# Fitting a nanobody to the strands of an AsnC/Lrp domain

The surface covered by this nanobody is a largely hydrophobic stretch of β-strands, with an arginine among them and a loop alongside. It belongs to an AsnC/Lrp ligand-binding domain protein, a transcription regulator from candidate division MSBL1.

Target sequence: MAEALILINVEVGTMEKVFERIKKMEQVQRSAMITGPYDIMALAQGRDIEEISQTLMKKIRKIGGVKETTTCVEIE

Starting nanobody: QLQLVESGGGLVQAGGSMRLSCAASRNVAIYEMGWHRQAPGKQRELVAKIFLKYTDYADSVKGRFTISRDNTKNTVYLQMNSLKVEDTAVYYCAAEDFFEGEHYWGQGTQVTVSS

Predicted complex (target, then binder):
């Protein structure tokens, strides 16, 4: 199992919609709306880092309102 | 409950260097960690913060102070170089758990910079 933090930026006015979608994703263990350079932070788990960085991130970036600056950072 | 214990403070001459350490009682890899300071008669101010690989600094310390972390030791560091009398303060380690909305503070360590 691999863990990553997903750091999400969203378009103005889409925060709640995106957050609710992120919160319901199976691979997302924890999520929070935050202040700073990103809008939403999610703790994700997957089989390996490639699954998270390729498959899960594709799904997230397709959510309406999610900006291309959205990224993930491997934990440990 | 997360406990934070600062160490490494003391007396140093202006122009000197000092490293502060903050030991956490458990893993803090996904916390935002930081150093704040409070000089006599002043408000507590942010000095530096680190979240994952991202760092940020107060303008007054940029280029002189470096925050870093060693997650295998649950420890955060503040390397302070080119110290000035104005850096004299109590330095506090802080941690924020964004998922729980919890903030934690250490008891502080005194740094005194003499001219």
């Amino acid at each position: 199992m691999a863990e990553a933090l997903i750091l999400i930026n969203v378009e103005v006015g889409t925060m709640e919609k995106v957050f609710e979608r992120i919160k319901k994703m199976e691979q997302v263990q924890r999520s929070a709306m935050i202040t700073g350079p990103y809008d939403i932070m999610a703790l994700a788990q997957g089989r390996d880092i490639e699954e998270i960085s390729q498959t899960l991130m594709k799904k997230i970036r397709k959510i309406g309102g999610v900006k291309e600056t959205t990224t993930c950072v491997e934990i440990e | 409950q997360l406990q934070l214990v600062e160490s490494g403070g003391g007396l140093v001459q202006a122009g000197g260097s000092m490293r502060l350490s903050c030991a956490a009682s458990r893993n803090v890899a996904i916390y935002e960690m930081g150093w704040h300071r409070q000089a006599p008669g002043k408000q507590r101010e942010l000095v530096a913060k680190i979240f994952l690989k991202y760092t940020d600094y107060a303008d007054s310390v940029k280029g002189r102070f470096t925050i870093s972390r060693d997650n295998t030791k649950n420890t955060v560091y503040l390397q302070m170089n080119s110290l000035k009398v104005e850096d004299t303060a109590v330095y506090y380690c802080a941690a924020e758990d964004f998922f729980e909305g919890e903030h934690y503070w250490g008891q502080g360590t005194q740094v005194t910079v003499s001219s």

Residues are numbered sequentially along each chain, without an antibody scheme. Nothing was measured at the bench: all structures and outcomes were computed.

In the starting model, the binder's I30 (CDR1), F51 and L52 (CDR2), and F98 and F99 (CDR3) covered a patch around the target's L5 and M41. Binder E100 formed a salt bridge with target R30. All mutations were made in the nanobody, each time in the best version so far, called the working design.

## The patch around target L5 and M41

The first design combined I30W, Y54P and F99I. I30 had rested on target L5 and I75, Y54 had grazed L7 and Y38, and F99 had nestled against L5, R30, S31, M41, A42 and L43. It ranked far lower, and no reliable pose emerged. Isoleucine may not match the shape of a flat phenyl ring, though the bulky tryptophan or rigid proline could also be responsible.

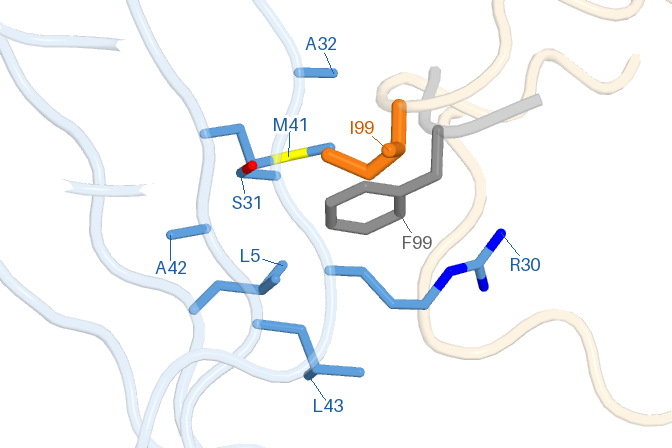
F99I laid onto the earlier pose near target L5, M41 and L43, with the old side chain gray, the new one orange and target residues blue. Dashes in these pictures mark polar contacts in a single prediction; the text goes by what most predictions agree on, which may be fewer bonds.

Next came F51I, D97Y and F98P. On the target, F51 had contacted L5 and M41, D97 had brushed R30, and F98 had lain against I34 and M41. The calculation disfavored this design and could not place it with confidence. Removing both rings probably left M41 poorly covered, and proline may have bent CDR3.

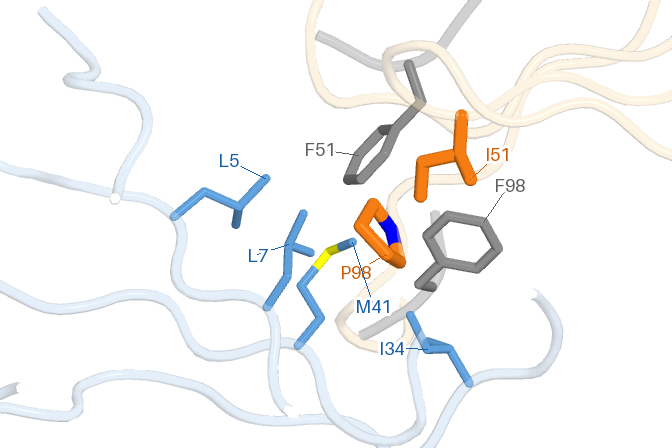
F98P and F51I beside target L5, I34 and M41.

Y54L, F99S and E100Y altered the light contact with target L7 and Y38, the ring on the central patch, and the salt bridge to target R30. The result was far inferior by the score, with no dependable pose. Serine offers little nonpolar surface and tyrosine has no negative charge, so both packing and charge pairing plausibly suffered.

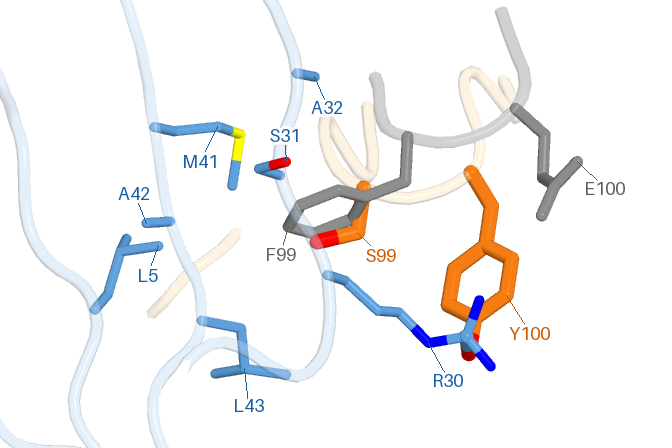
F99S and E100Y near target L5, R30 and M41.

F98M and F99Y replaced the neighboring rings that shared target M41. The modelled interaction got much weaker, and its geometry was uncertain. Tyrosine adds only a hydroxyl, but burying one without a partner is costly; that may have mattered, although the methionine's effect cannot be separated.

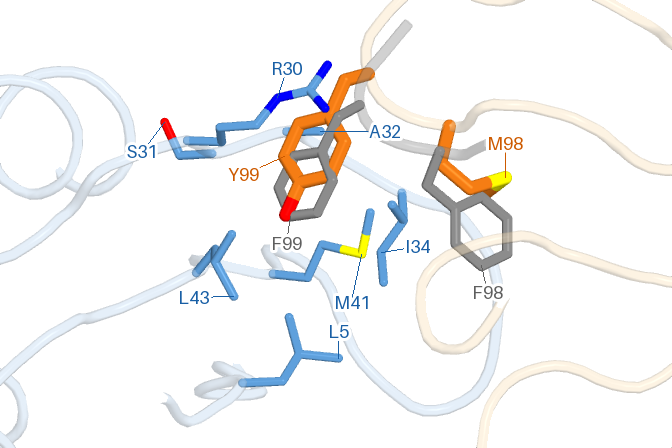
F99Y and F98M with target L5, I34 and M41.

## Target R30 and the flanking isoleucines

I30Y and F98Y put tyrosines where the binder had touched target L5 and I75, and target I34 and M41, respectively. The ranking hardly moved, so the starting sequence remained the working design. Binder Y30 kept L5 and hydrogen-bonded to target R30, Y98 kept the old ring's partners, and E100 gained packing against R30. Lost contacts, between position 30 and target I75 and between F51 and target L5, may have offset these gains.

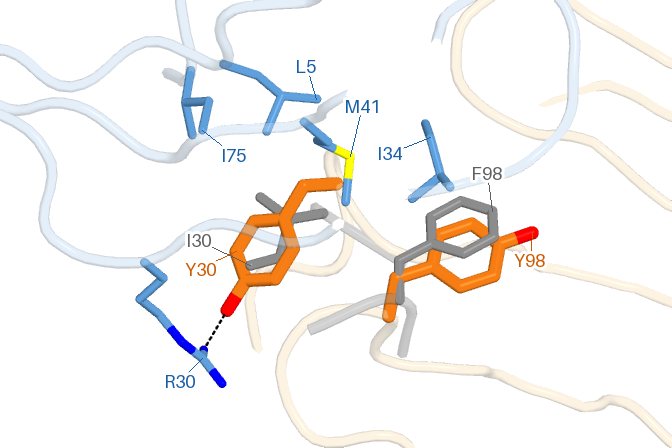
F98Y and I30Y among target L5, R30, I34 and M41.

I30Y and F98Y were then joined by V28I and E96I, at positions lacking any lasting target contact. This design also scored about level and was set aside. The tyrosines behaved as before and neither new isoleucine engaged the target, which probably explains why they added little.

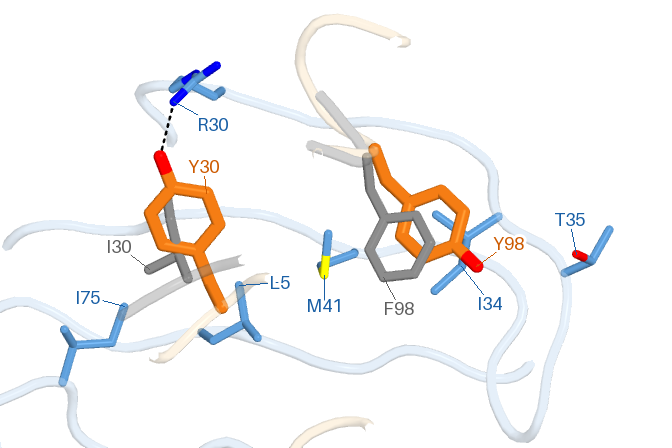
F98Y and I30Y near target R30, I34, T35 and I75.

F51S, D97Q and E100Q exchanged the ring on target L5 and M41, along with both acids near target R30. The calculation strongly disfavored the combination and found no convincing pose. Glutamine cannot balance arginine's charge, a loss that may have compounded that of the ring.

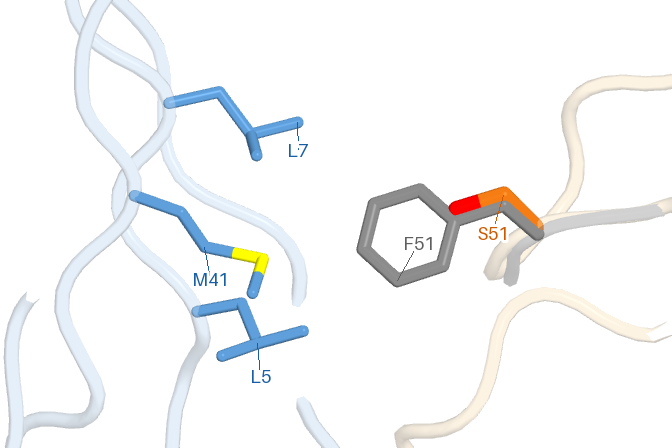
F51S laid onto the earlier pose beside target L5, L7 and M41.

Another design carried I30F, L52V, D97T and F98W. The old residues had met the target at L5 and I75, L5 and V73, R30 (lightly), and I34 and M41, respectively. It ranked far lower and had no well-defined placement. The new rings may have fitted poorly together.

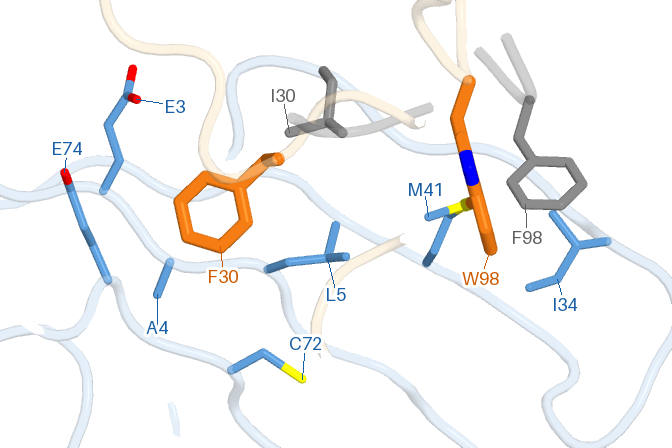
I30F and F98W with target L5, I34, M41 and E74.

I30M, F98V, F99Y and E100D changed the residues covering target L5, I75, I34 and M41, and shortened the acid paired with target R30. By the score this was greatly inferior, and the pose was unresolved. F99Y, shared with an earlier large drop, was a plausible culprit.

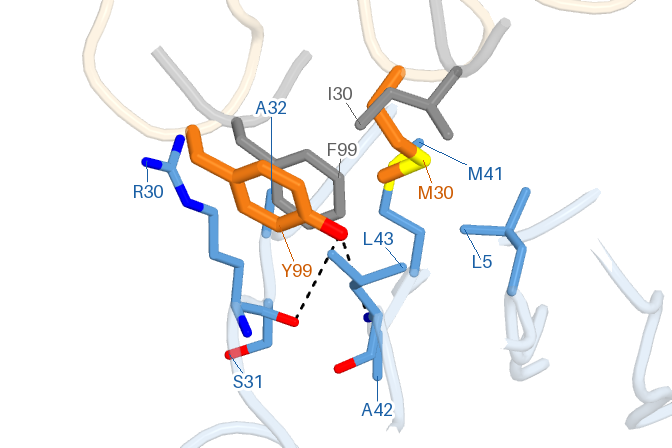
F99Y and I30M near target L5, R30 and L43.

F98Y and E100R modified the ring on target I34 and M41 and reversed the charge facing target R30. The modelled interaction weakened, leaving no trustworthy pose. Since F98Y had been tolerated alongside I30Y, repulsion between the arginines seemed the likelier cause.

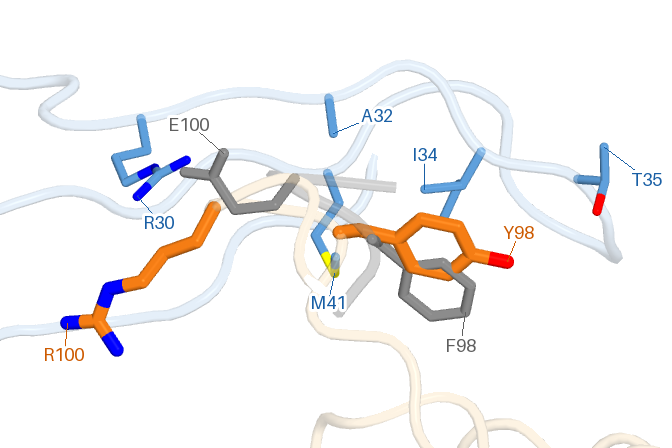
F98Y and E100R beside target R30, I34 and M41.

## The target loop from I34 to Y38

V28I, K53R and D56E were conservative swaps of residues with no persistent target contact. The calculation was essentially indifferent, and none was kept. Only R53 reached the target, skimming Y38 and V73, presumably too lightly to matter.

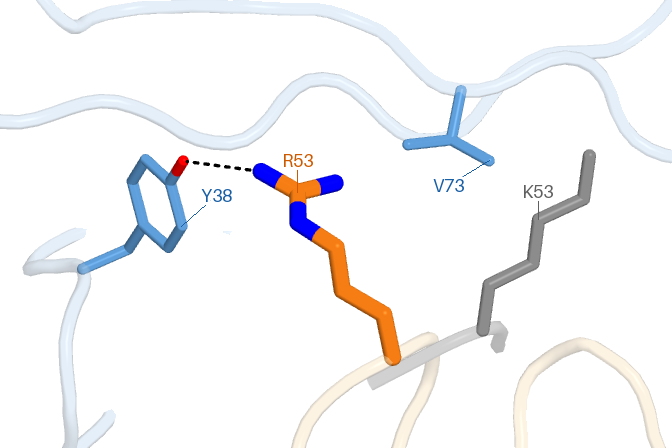
K53R near target Y38 and V73.

I30Y, Y54H, F98K and E100D followed. On the target, I30 had touched L5 and I75, Y54 had grazed L7 and Y38, F98 had covered I34 and M41, and E100 had paired with R30. This combination ranked higher and became the working design.

Binder Y30 again met target L5 and hydrogen-bonded to R30, H54 settled against target P37, K98 lay on M41, and D100 preserved the salt bridge. Binder F51 traded target L5 for I34. Lysine's long hydrocarbon stem can supply some of a ring's packing, and histidine may have suited the loop better, but no mutation was isolated.

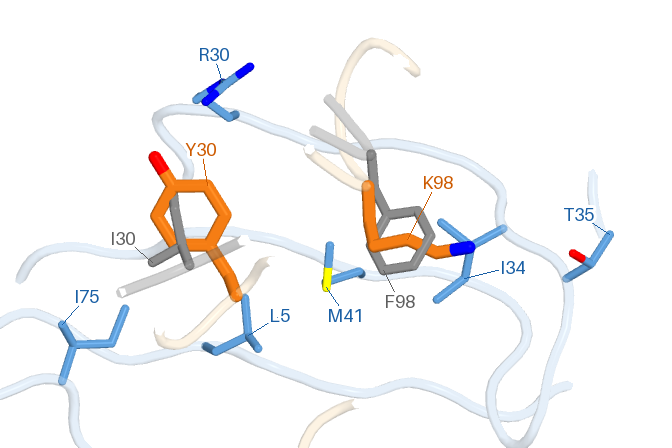
I30Y and F98K among target L5, R30, I34 and M41.

On this new background, K98I and F99K replaced the lysine on target M41 and the ring on the central patch. The calculation heavily disfavored the design and gave no credible pose. Position 99 would probably hold the charge against nonpolar residues, whereas at 98 it may have reached water.

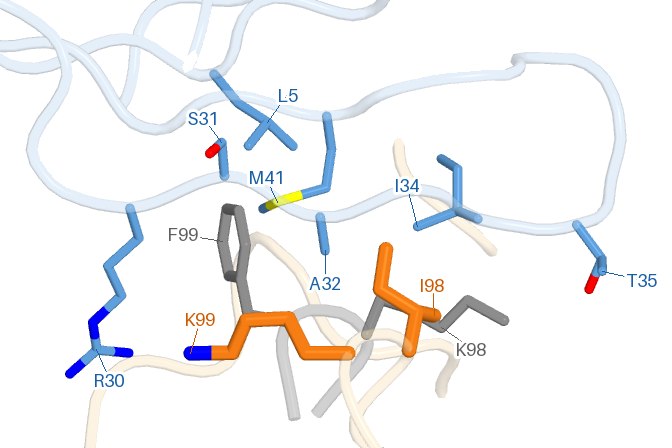
F99K and K98I near target L5, R30 and M41.

N27M, F51Y, H54F and F99D came together. N27 had hydrogen-bonded to the backbone of target E76, F51 had contacted target I34 and M41, H54 had met target P37, and F99 had occupied the central patch. The predicted interaction became far weaker and the placement unclear. Aspartate on a hydrophobic surface was a likely liability, even with target R30 nearby.

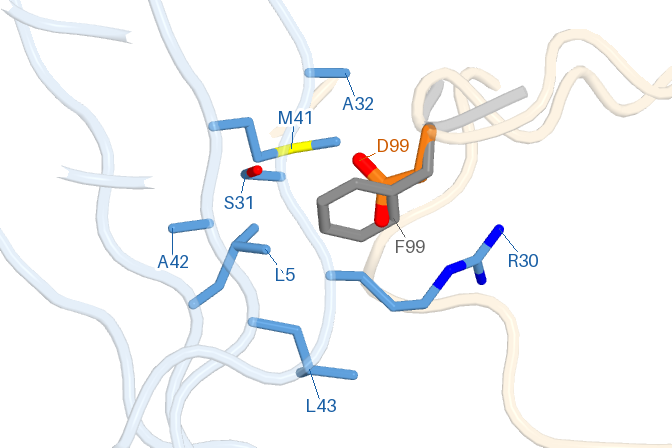
F99D laid onto the earlier pose by target L5, R30, M41 and L43.

## Target L7 and the neighboring strands

A29K and K53H changed two residues that made no consistent contact. The design ranked about the same and was not adopted. K29 lay along target V73 and I75 and hydrogen-bonded to the backbone of E74, while H53 stayed unengaged. These added contacts do not explain the unchanged rank.

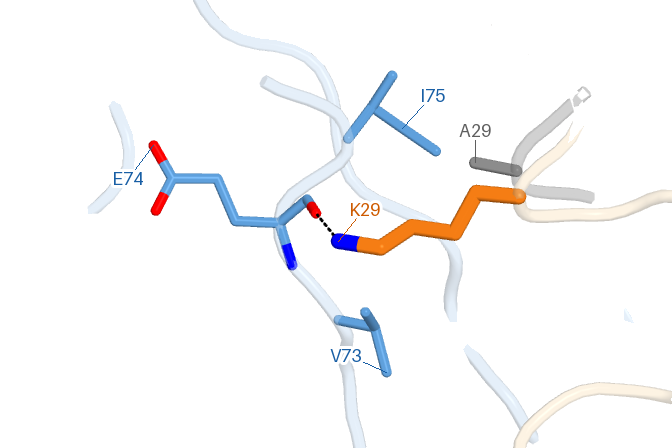
A29K beside target V73, E74 and I75.

Y30I restored isoleucine where tyrosine had engaged target L5 and R30, while L52V shortened a residue now resting on target L7 and Y38. The pair was superior by the score and was carried forward. I30 only brushed target L5, R30, M41, L43 and I75, while V52 kept L7 and binder F51 gained contact with it. The smaller side chains may have let CDR2 seat better.

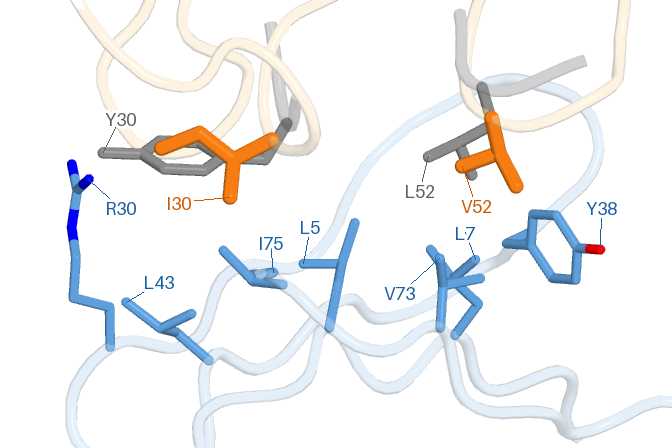
Y30I and L52V among target L5, L7, R30 and Y38.

V52L and K98Y enlarged the residues lying on target L7 and M41. This design ranked lower and was dropped. L52 reached target L5 as well as L7, and Y98 covered I34 and M41, but binder F51 lost I34. The extra bulk may have disturbed neighboring packing.

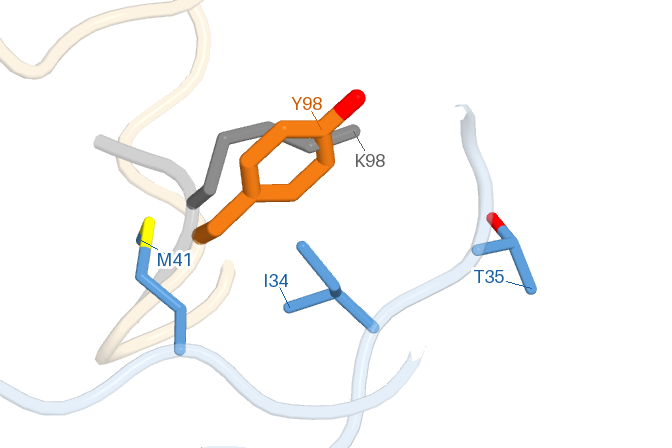
K98Y near target I34, T35 and M41.

A29K and K53H returned, now with E96Y. In the working design A29 grazed target L5 and I75, while K53 and E96 had no stable target partner. The calculation favored this design, and all three mutations were kept.

K29 hydrogen-bonded to the backbone of target E74 and leaned on I75, H53 skimmed target Y38, and Y96 made no lasting contact. Binder I30 gained packing on target I75, and K98 took up target I34 as F51 released it. Because A29K and K53H had been neutral earlier, the gain may reflect an indirect effect of Y96 or the changed binder residues at 30 and 52.

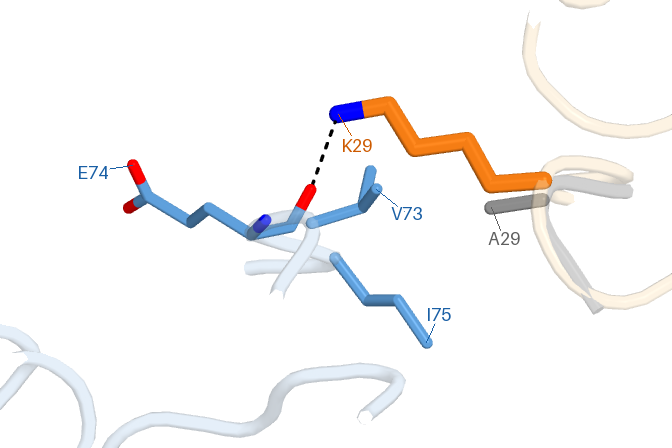
A29K with target V73, E74 and I75.

F51V and F99W shrank the residue on target L7 and M41 and enlarged the ring on the central patch. The design ranked far lower, lacked a reliable pose and was discarded. Valine may have left a gap, or tryptophan may not have fitted.

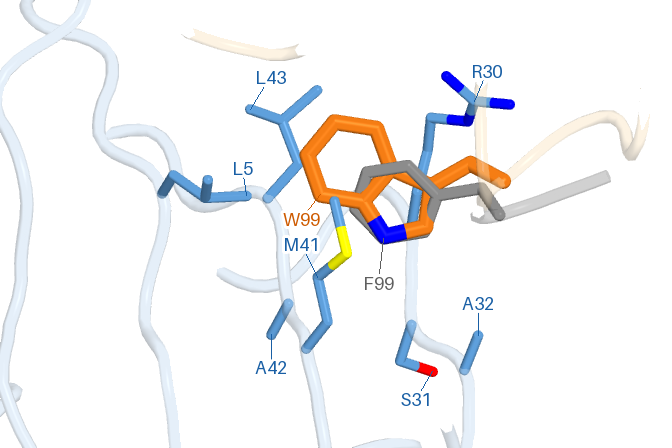
F99W laid onto the earlier pose near target L5, M41 and L43.

## The whole interface

The best design overall carried A29K, L52V, K53H, Y54H, E96Y, F98K and E100D. It ranked far above the start, with a moderately confident predicted interface.

Final nanobody: QLQLVESGGGLVQAGGSMRLSCAASRNVKIYEMGWHRQAPGKQRELVAKIFVHHTDYADSVKGRFTISRDNTKNTVYLQMNSLKVEDTAVYYCAAYDKFDGEHYWGQGTQVTVSS

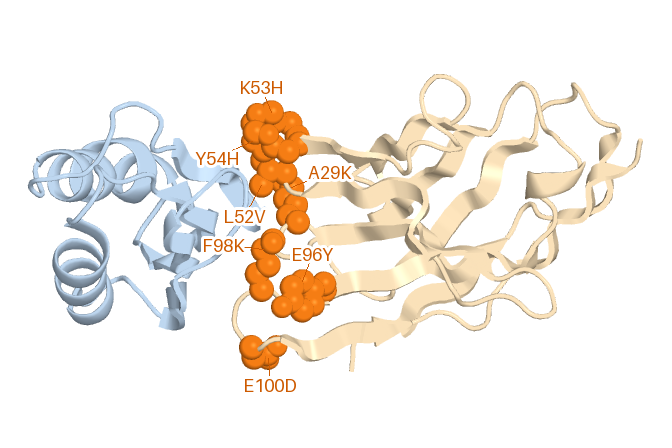
The final complex, with the target pale blue, the binder pale orange and side chains that differ from the start as orange spheres.

The predictions favor a hydrophobic center built from two binder phenylalanines: F99 on the patch around target L5, M41 and L43, and F51 on target L7 and M41. Every design that replaced either ranked lower, although each also carried other mutations. The predictions also favor acids facing target R30, which formed salt bridges with binder D97 and D100 in the final model.

Around that center, the favored combination had compact nonpolar residues at binder positions 30 and 52, and H54 resting on target P37 and Y38 with a hydrogen bond to the latter. Binder K29 and K98 lay on hydrophobic residues while hydrogen-bonding to the target backbone at E74 and T35, respectively. The predictions argue against replacing either central phenylalanine, even with another aromatic, and against removing or reversing the negative charge at binder position 100.